# Side-chain replacements in a minibinder for periplasmic mercury ion-binding protein

The target is periplasmic mercury ion-binding protein: MKQLFLTTMLAIGVAAAQAAPQTVTLDVPGMTCAACPITVKKAISKVEGVNKVDVSYEKRQAVVTFDDAKATVQKLTQATENAGYPSTVKR

The starting binder is: SAYFPHYYRKILKNYSNKDLRKLLKINIKLLKKLSKDDKEVKEAVKKEIKEAKKVLKEADKNPNDKKTKEKLITANTTLTEAIIAVIRILA

A model of the two together, with the target as the first chain:
């Protein structure tokens, strides 16, 4: 009985420690045309673990919500760079 | 990249208004063709195409004006950036 409770409590604790969604803002200065945000959004959306992408042409920024167990900020910035739109993380 | 628009504008300054008008007609046709099958892309470039057509009409009325040349250069640069962005979407 005590061993079953300890095992169950550890399993619940591990499940509760799973990664939460993270949000980062990327500066993307090369979005100088009206179609440019579409290219950036599609490039970021292809990254596994990305949940939401909001791209602002006016601010030259992309706000990305992602599962940090599946994606990293480095994968996000690499995706925009590969699409021709180098980006940096805004703090 | 941020360097492309500046460098491209310098190249275009060496062209006549007549050649810039021909180039703008080509860029309008190409952007329309590339964007026709994607509703999001089509909507995103609609305003830029409309503005480019206005610049062509103004250039027909004022073919040798220096302000017209600057507008032709700007319109060609904007549409070329949009064309590149849309091509990257299709790749």
């Amino acid at each position: 009985m005590k061993q079953l409770f300890l095992t169950t409590m550890l399993a619940i604790g591990v499940a509760a420690a799973q990664a939460a969604p993270q949000t980062v803002t990327l500066d993307v200065p090369g979005m100088t045309c009206a179609a440019c945000p579409i290219t950036v959004k599609k490039a970021i959306s292809k990254v596994e673990g990305v949940n939401k992408v909001d791209v602002s042409y006016e601010k030259r920024q992309a706000v990305v919500t992602f599962d940090d167990a599946k994606a990293t900020v480095q994968k996000l910035t690499q995706a925009t760079e590969n699409a021709g739109y180098p980006s940096t993380v805004k703090r | 990249s941020a360097y492309f628009p500046h460098y491209y504008r310098k190249i275009l300054k060496n062209y006549s208004n007549k050649d810039l008008r021909k180039l703008l007609k080509i860029n309008i046709k190409l952007l329309k063709k590339l964007s026709k099958d994607d509703k999001e892309v089509k909507e995103a470039v609609k305003k830029e195409i409309k503005e480019a057509k206005k610049v062509l009409k103004e250039a027909d009325k004022n073919p040798n004006d220096k302000k017209t040349k600057e507008k032709l250069i700007t319109a060609n640069t904007t549409l070329t950036e949009a064309i590149i962005a849309v091509i990257r979407i299709l790749a």

Every structure and binding effect described here is computed, not measured.

## Helices 3 and 4 of the binder

Q: What would you expect if E48->L and R88->D were applied to the starting binder?

A: Expect weaker binding. Binder E48 rests against target A34 and hydrogen-bonds to its backbone, while binder R88 lies against target A83. Leucine cannot make that bond, and aspartate is much shorter than arginine. Either could matter, but the variant has no reliable modelled placement. The starting binder remains the parent sequence, the best design so far, on which the next round builds.

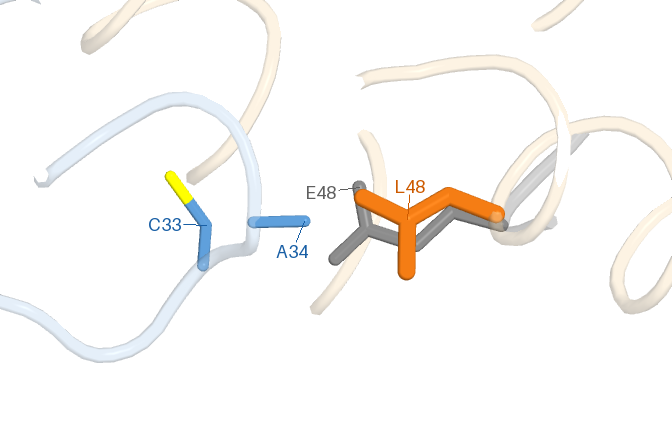
E48->L is overlaid on the parent's pose near target C33 and A34, with the old side chain gray, the new one orange and target residues blue. These views use one predicted model apiece and draw its polar contacts as dashes; only those that persist from model to model count as bonds in the text.

Q: Is the variant with E81->D and A82->S a poorer binder than the parent sequence?

A: No, it is predicted to be a better one, and both replacements carry forward. Binder D81 keeps the hydrogen bond to target T32 and adds contact with C33. Binder A82 only grazes target C33 and A35, whereas serine sits against C33 and bonds to the A34 backbone. A small hydroxyl plausibly suits this loop, though neither replacement is tested alone.

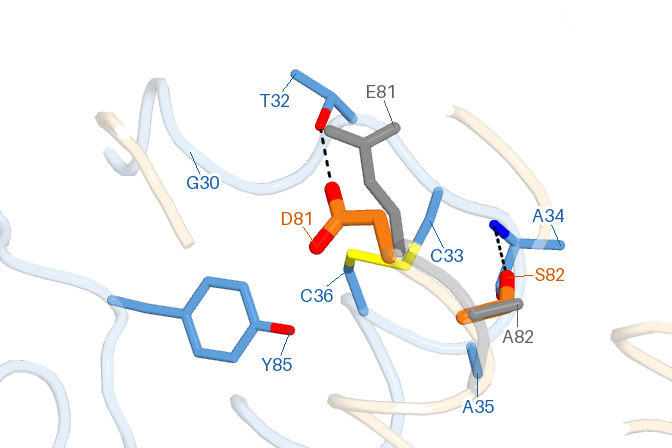
E81->D and A82->S are shown with target T32, C33, A34 and A35.

Q: How would T78->M and A85->H affect complex formation?

A: Complex formation is predicted to be favoured, and both join the parent sequence. Binder H85 keeps alanine's contacts with target A35 and C36, and both touches and hydrogen-bonds to target T39 and Y85. Binder position 78 stays peripheral, so histidine is the likelier, though unproven, contributor. Elsewhere, binder S1 meets target G84, and binder A2 touches target G30 and forms a backbone-to-backbone bond with G84. Binder S82 and I89 lose their packing against target C33 and T39, respectively.

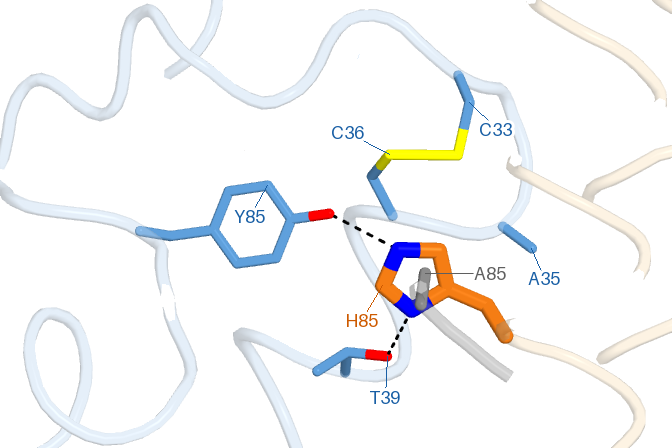
A85->H is shown with target A35, C36, T39 and Y85.

## The binder's N-terminus and the patch around target I38

Q: Are A2->V and A44->Y together beneficial, detrimental or neutral?

A: Strongly detrimental, by prediction, so neither is kept. Binder A2 lies against target G30 and Y85, and binder A44 against target I38. Larger side chains may not fit where these methyl groups sit, although no dependable complex emerges to confirm it.

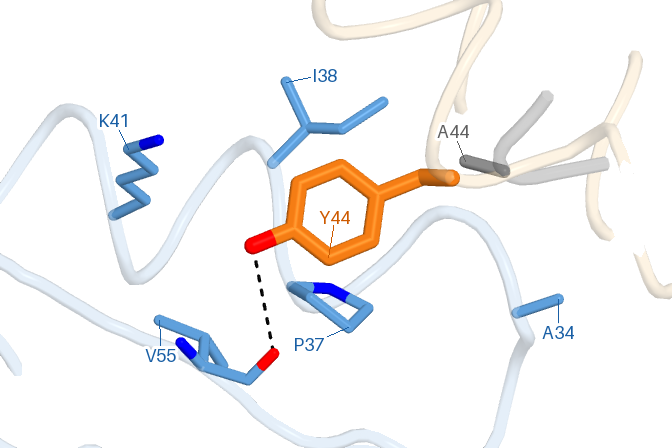
A44->Y is shown with target A34, P37, I38 and K41.

Q: Does the binder bind better with S1->A and V41->S?

A: No, predicted binding is far worse, and the parent sequence stands. Binder S1 contacts target G84, and binder V41 contacts target I38. The variant cannot be placed with confidence, but serine is probably a poor substitute for valine against a hydrophobic isoleucine.

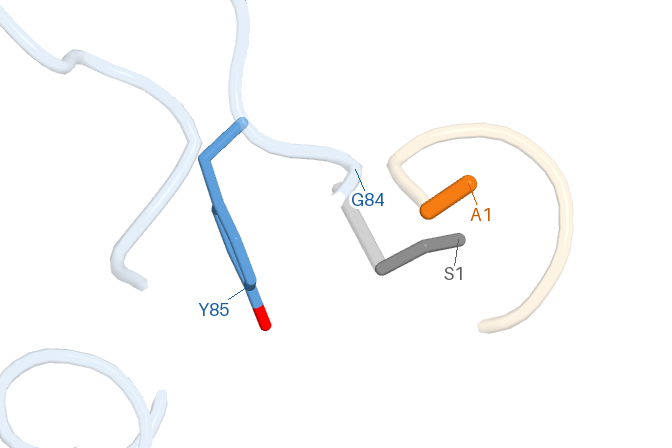
S1->A is overlaid on the parent's pose beside target G84 and Y85.

## Binder helix 4 and the target's cysteines

Q: What would you expect from V41->I, D81->E and H85->N?

A: Expect stronger binding; this variant becomes the parent sequence. Binder I41 keeps the contact with target I38. Binder D81 by now only lies against target C33, while the longer glutamate also reaches C36 and hydrogen-bonds to target T32 and Y85. Binder N85 packs less widely than histidine but preserves the bonds to target T39 and Y85. Binder R88 gains a bond to the target A83 backbone, and binder A2 stops packing against target G30 and Y85. The richer polar network may explain the gain, but no single replacement can claim it.

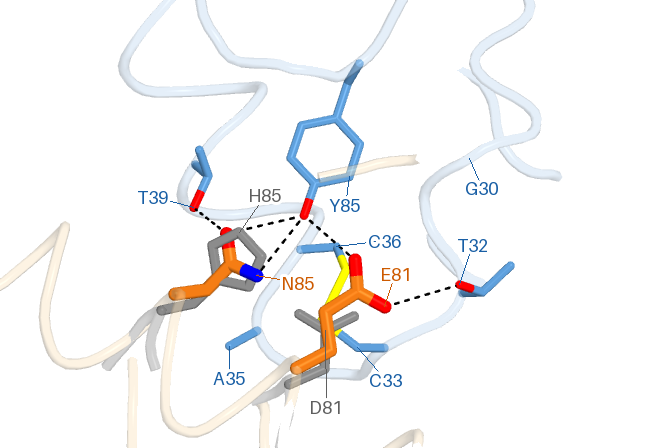
H85->N and D81->E are shown with target T32, C33, C36, T39 and Y85.

Q: Is the variant with E81->L and S82->D a poorer binder than the parent sequence?

A: Yes, it is computed to be poorer and is dropped. Binder L81 still touches target C33 and C36 but cannot hydrogen-bond to T32 or Y85. Binder D82 retains serine's bonds to the target A34 and A35 backbone, so the loss at 81 seems the likelier cause. Binder S1 also loses its backbone bond to target Y85.

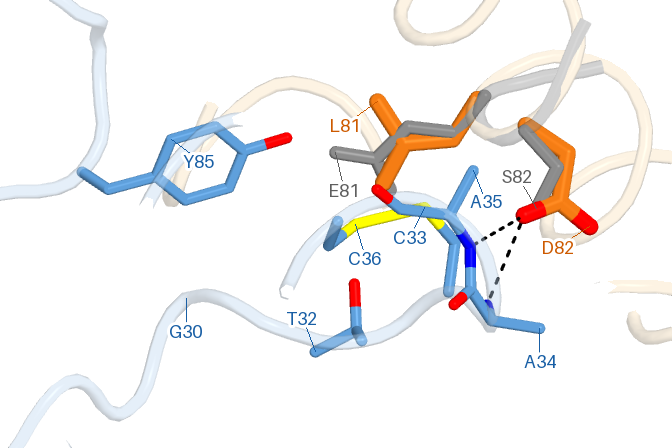
E81->L and S82->D are shown with target T32, C33, A34, A35, C36 and Y85.

Q: What do you predict for complex formation with P5->R and E81->Y?

A: It is predicted to be strongly disfavoured, so the parent sequence stays. Binder R5 contacts target T32 more fully than proline does. Binder Y81 lies against target C33, C36 and Y85 without glutamate's hydrogen bonds, and the binder's N-terminus lets go of target G84 and Y85. Added bulk apparently does not make up for these losses.

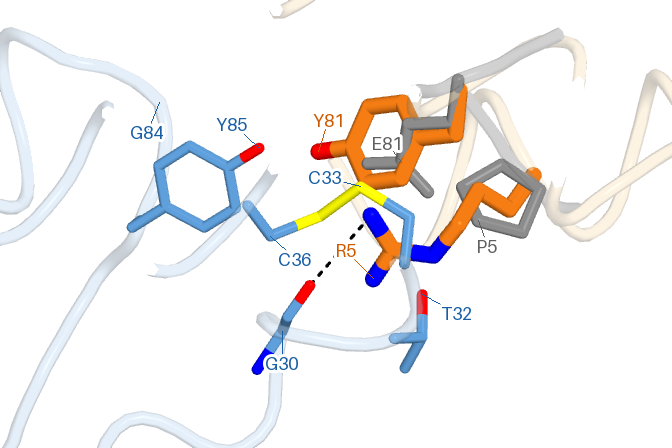
E81->Y and P5->R are shown with target T32, C33, C36 and Y85.

Q: Which label fits A2->H with S82->W: beneficial, detrimental or neutral?

A: Detrimental, by a wide predicted margin, and neither is retained. The binder shifts on the target. Its W82 touches target A35 and I38 but lacks serine's bonds to the backbone, and its H2 trades the bond to target G84 for contact with T32. Binder S1 and E48 lose their hydrogen bonds too, and new salt bridges from binder D38 and E40 to target K42 do not compensate. Tryptophan may be too large for serine's niche.

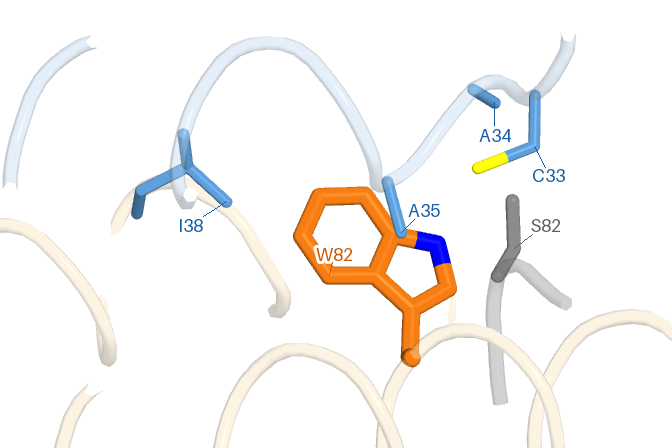
S82->W is shown with target C33, A34, A35 and I38.

## Binder helix 3 and the edges of the interface

Q: Does the binder bind better with E40->D and E48->D?

A: No, modelled binding is much worse, and both glutamates stay. Binder E40 leans on target I38, and binder E48 bonds to the target A34 backbone. Aspartate keeps the charge but is one carbon shorter, which suggests that reach matters at one or both sites. No trustworthy pose is available to check this.

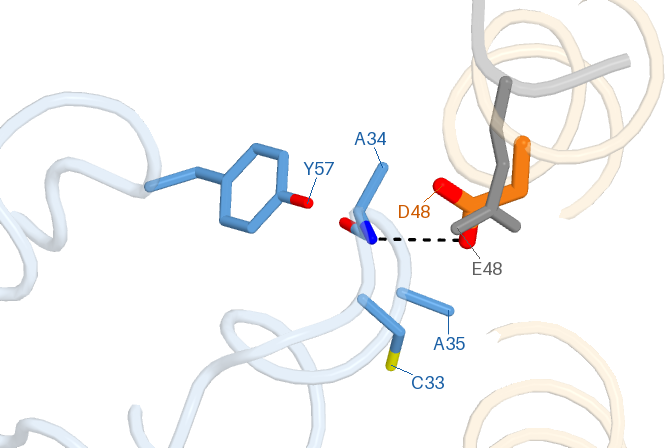
E48->D is shown with target C33, A34, A35 and Y57.

Q: What would you expect if A2->N and A44->V were applied?

A: Expect much weaker binding; the parent sequence is unchanged. Binder N2 bonds to the backbone of target G30 instead of G84, and binder S1 loses its hold on target G84 and Y85. Binder V44 still touches target I38, but binder E40 no longer does. As in the earlier round at these positions, enlarging the alanines may disturb a close fit.

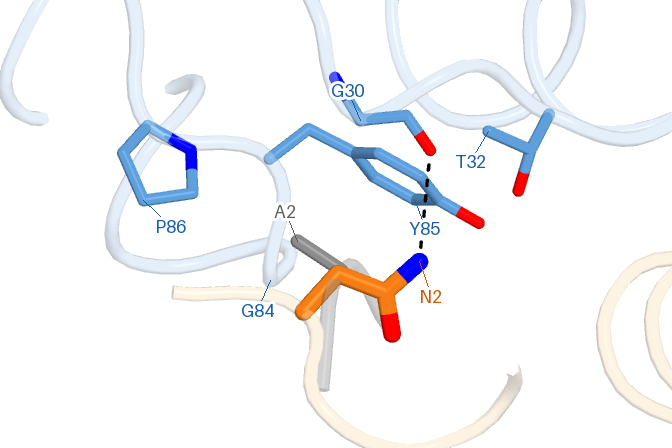
A2->N is shown with target G30, G84 and Y85.

Q: Do E40->I, E48->M and S82->Y make a poorer binder than the parent sequence?

A: Yes, a far poorer one is predicted, and it is set aside. The variant has no convincing placement. Binder I40 could in principle keep glutamate's contact with target I38, but binder M48 cannot reproduce the bond to target A34, and binder Y82 probably crowds the loop that serine bonds to.

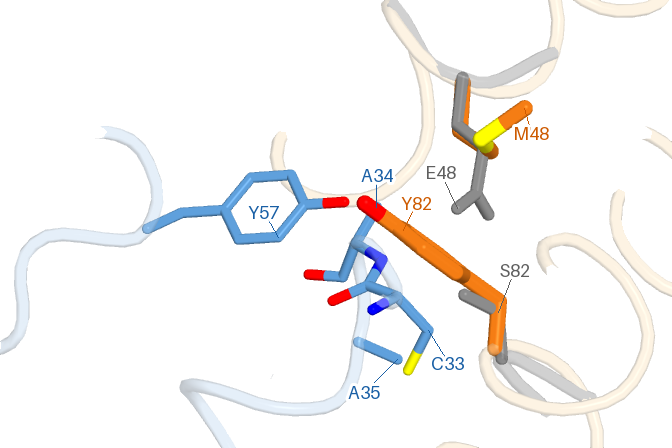
S82->Y and E48->M are overlaid on the parent's pose near target C33, A34, A35 and Y57.

## The binder's N-terminus and helix 4 around target Y85

Q: How would A2->P and E81->Q affect complex formation?

A: It is predicted to be disfavoured, and neither carries forward. Binder Q81 keeps the bond to target T32 and contact with C33, but loses C36 and the bond to target Y85. Binder P2, which has no backbone NH, loses the bond to target G84 and only brushes G84 and P86. Binder S1 loses its contacts as well.

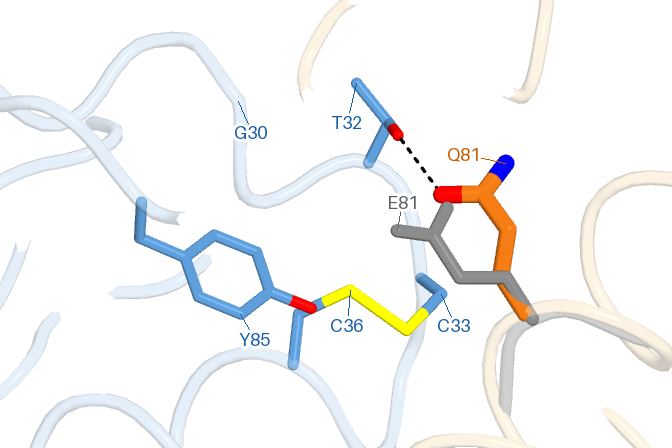
E81->Q is shown with target T32, C33, C36 and Y85.

Q: Are S1->I, K39->P and E81->Q together beneficial, detrimental or neutral?

A: Detrimental in the prediction, so the parent sequence holds. Binder Q81 touches both target cysteines here, yet again bonds to target T32 and not Y85, suggesting that a carboxylate serves the pair better than an amide. Binder I1 rests against target Y85 but gives up the backbone bond to it and the G84 contact. Binder position 39 has no stable target contact before or after, though proline could strain its helix.

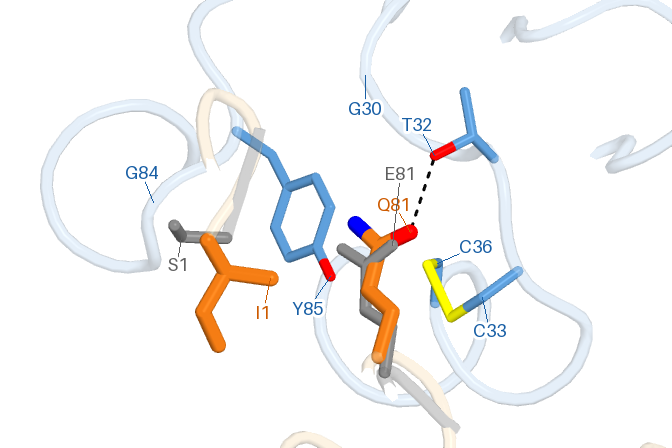
E81->Q and S1->I are shown with target T32, C33, C36, G84 and Y85.

Q: Does the binder bind better with S1->P and A82 in place of serine (S82->A)?

A: No, it is predicted to bind far worse, and both serines stay. Alanine lacks the hydroxyl that binder S82 offers the target A34 and A35 backbone, while proline may upset binder S1's fit against target G84 and Y85. With no reliable pose, both explanations remain inferences.

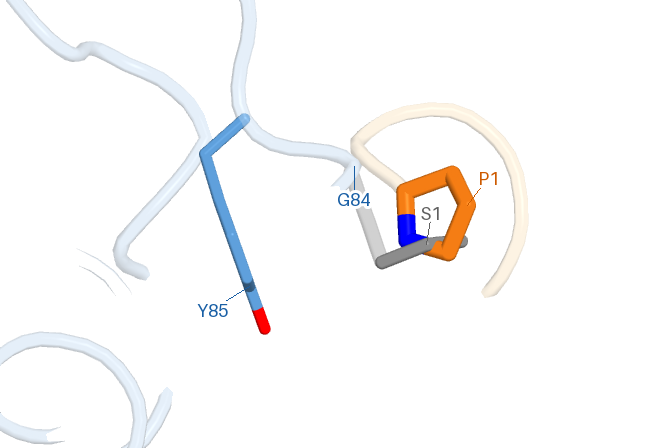
S1->P is overlaid on the parent's pose beside target G84 and Y85.

Q: What would you expect from P5->T and N85->Y?

A: Expect much weaker binding; neither is kept. Binder P5 only skims target T32, whereas binder N85 touches target A35 and bonds to target T39 and Y85. Histidine is accommodated at this position, so tyrosine's greater length may be the problem, although the variant's placement is too uncertain to show it.

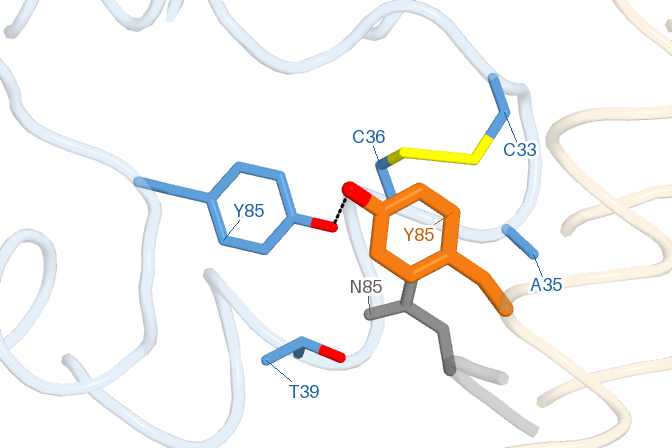
Binder N85->Y is shown with target A35, C36, T39 and Y85.

## The whole interface

The best design overall comes from the sixth round and is predicted to bind far better than the start. It carries V41->I, T78->M, A82->S and A85->N, with glutamate restored at position 81.

Its sequence is: SAYFPHYYRKILKNYSNKDLRKLLKINIKLLKKLSKDDKEIKEAVKKEIKEAKKVLKEADKNPNDKKTKEKLITANTMLTESIINVIRILA

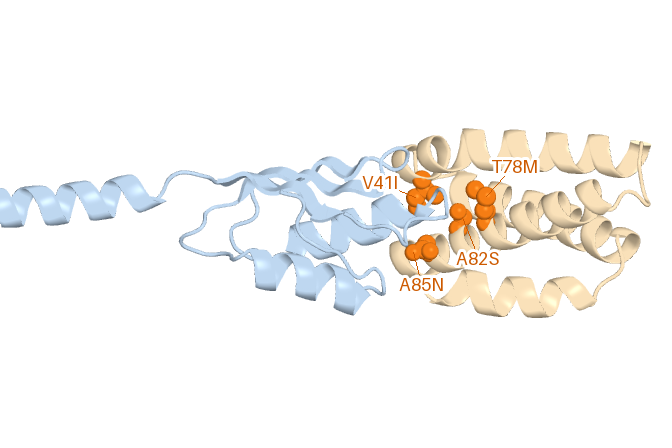
The final complex shows the target in pale blue and the binder in pale orange, with side chains that differ from the start as orange spheres.

The predictions favour a polar centre on binder helix 4. Glutamate at 81 links target T32 and Y85 while lying against both cysteines, a small serine at 82 bonds to the target A34 and A35 backbone, and asparagine at 85 links target T39 and Y85.

Around this centre, they favour covering target I38 with binder E40, I41, A44 and I89, and using the long polar side chains of binder E48 and R88 to reach the target backbone at A34 and A83. Small residues at the N-terminus, binder S1 and A2, lie along target G84 and Y85.

Because replacements are tested in groups, the cautions for single positions are inferences. The predictions argue against aromatic bulk at binder positions 44, 81 and 82, tyrosine at 85, enlarging A2, serine at 41, shortening E40 and E48, and giving up the hydrogen bonds made by binder E48, E81 or S82.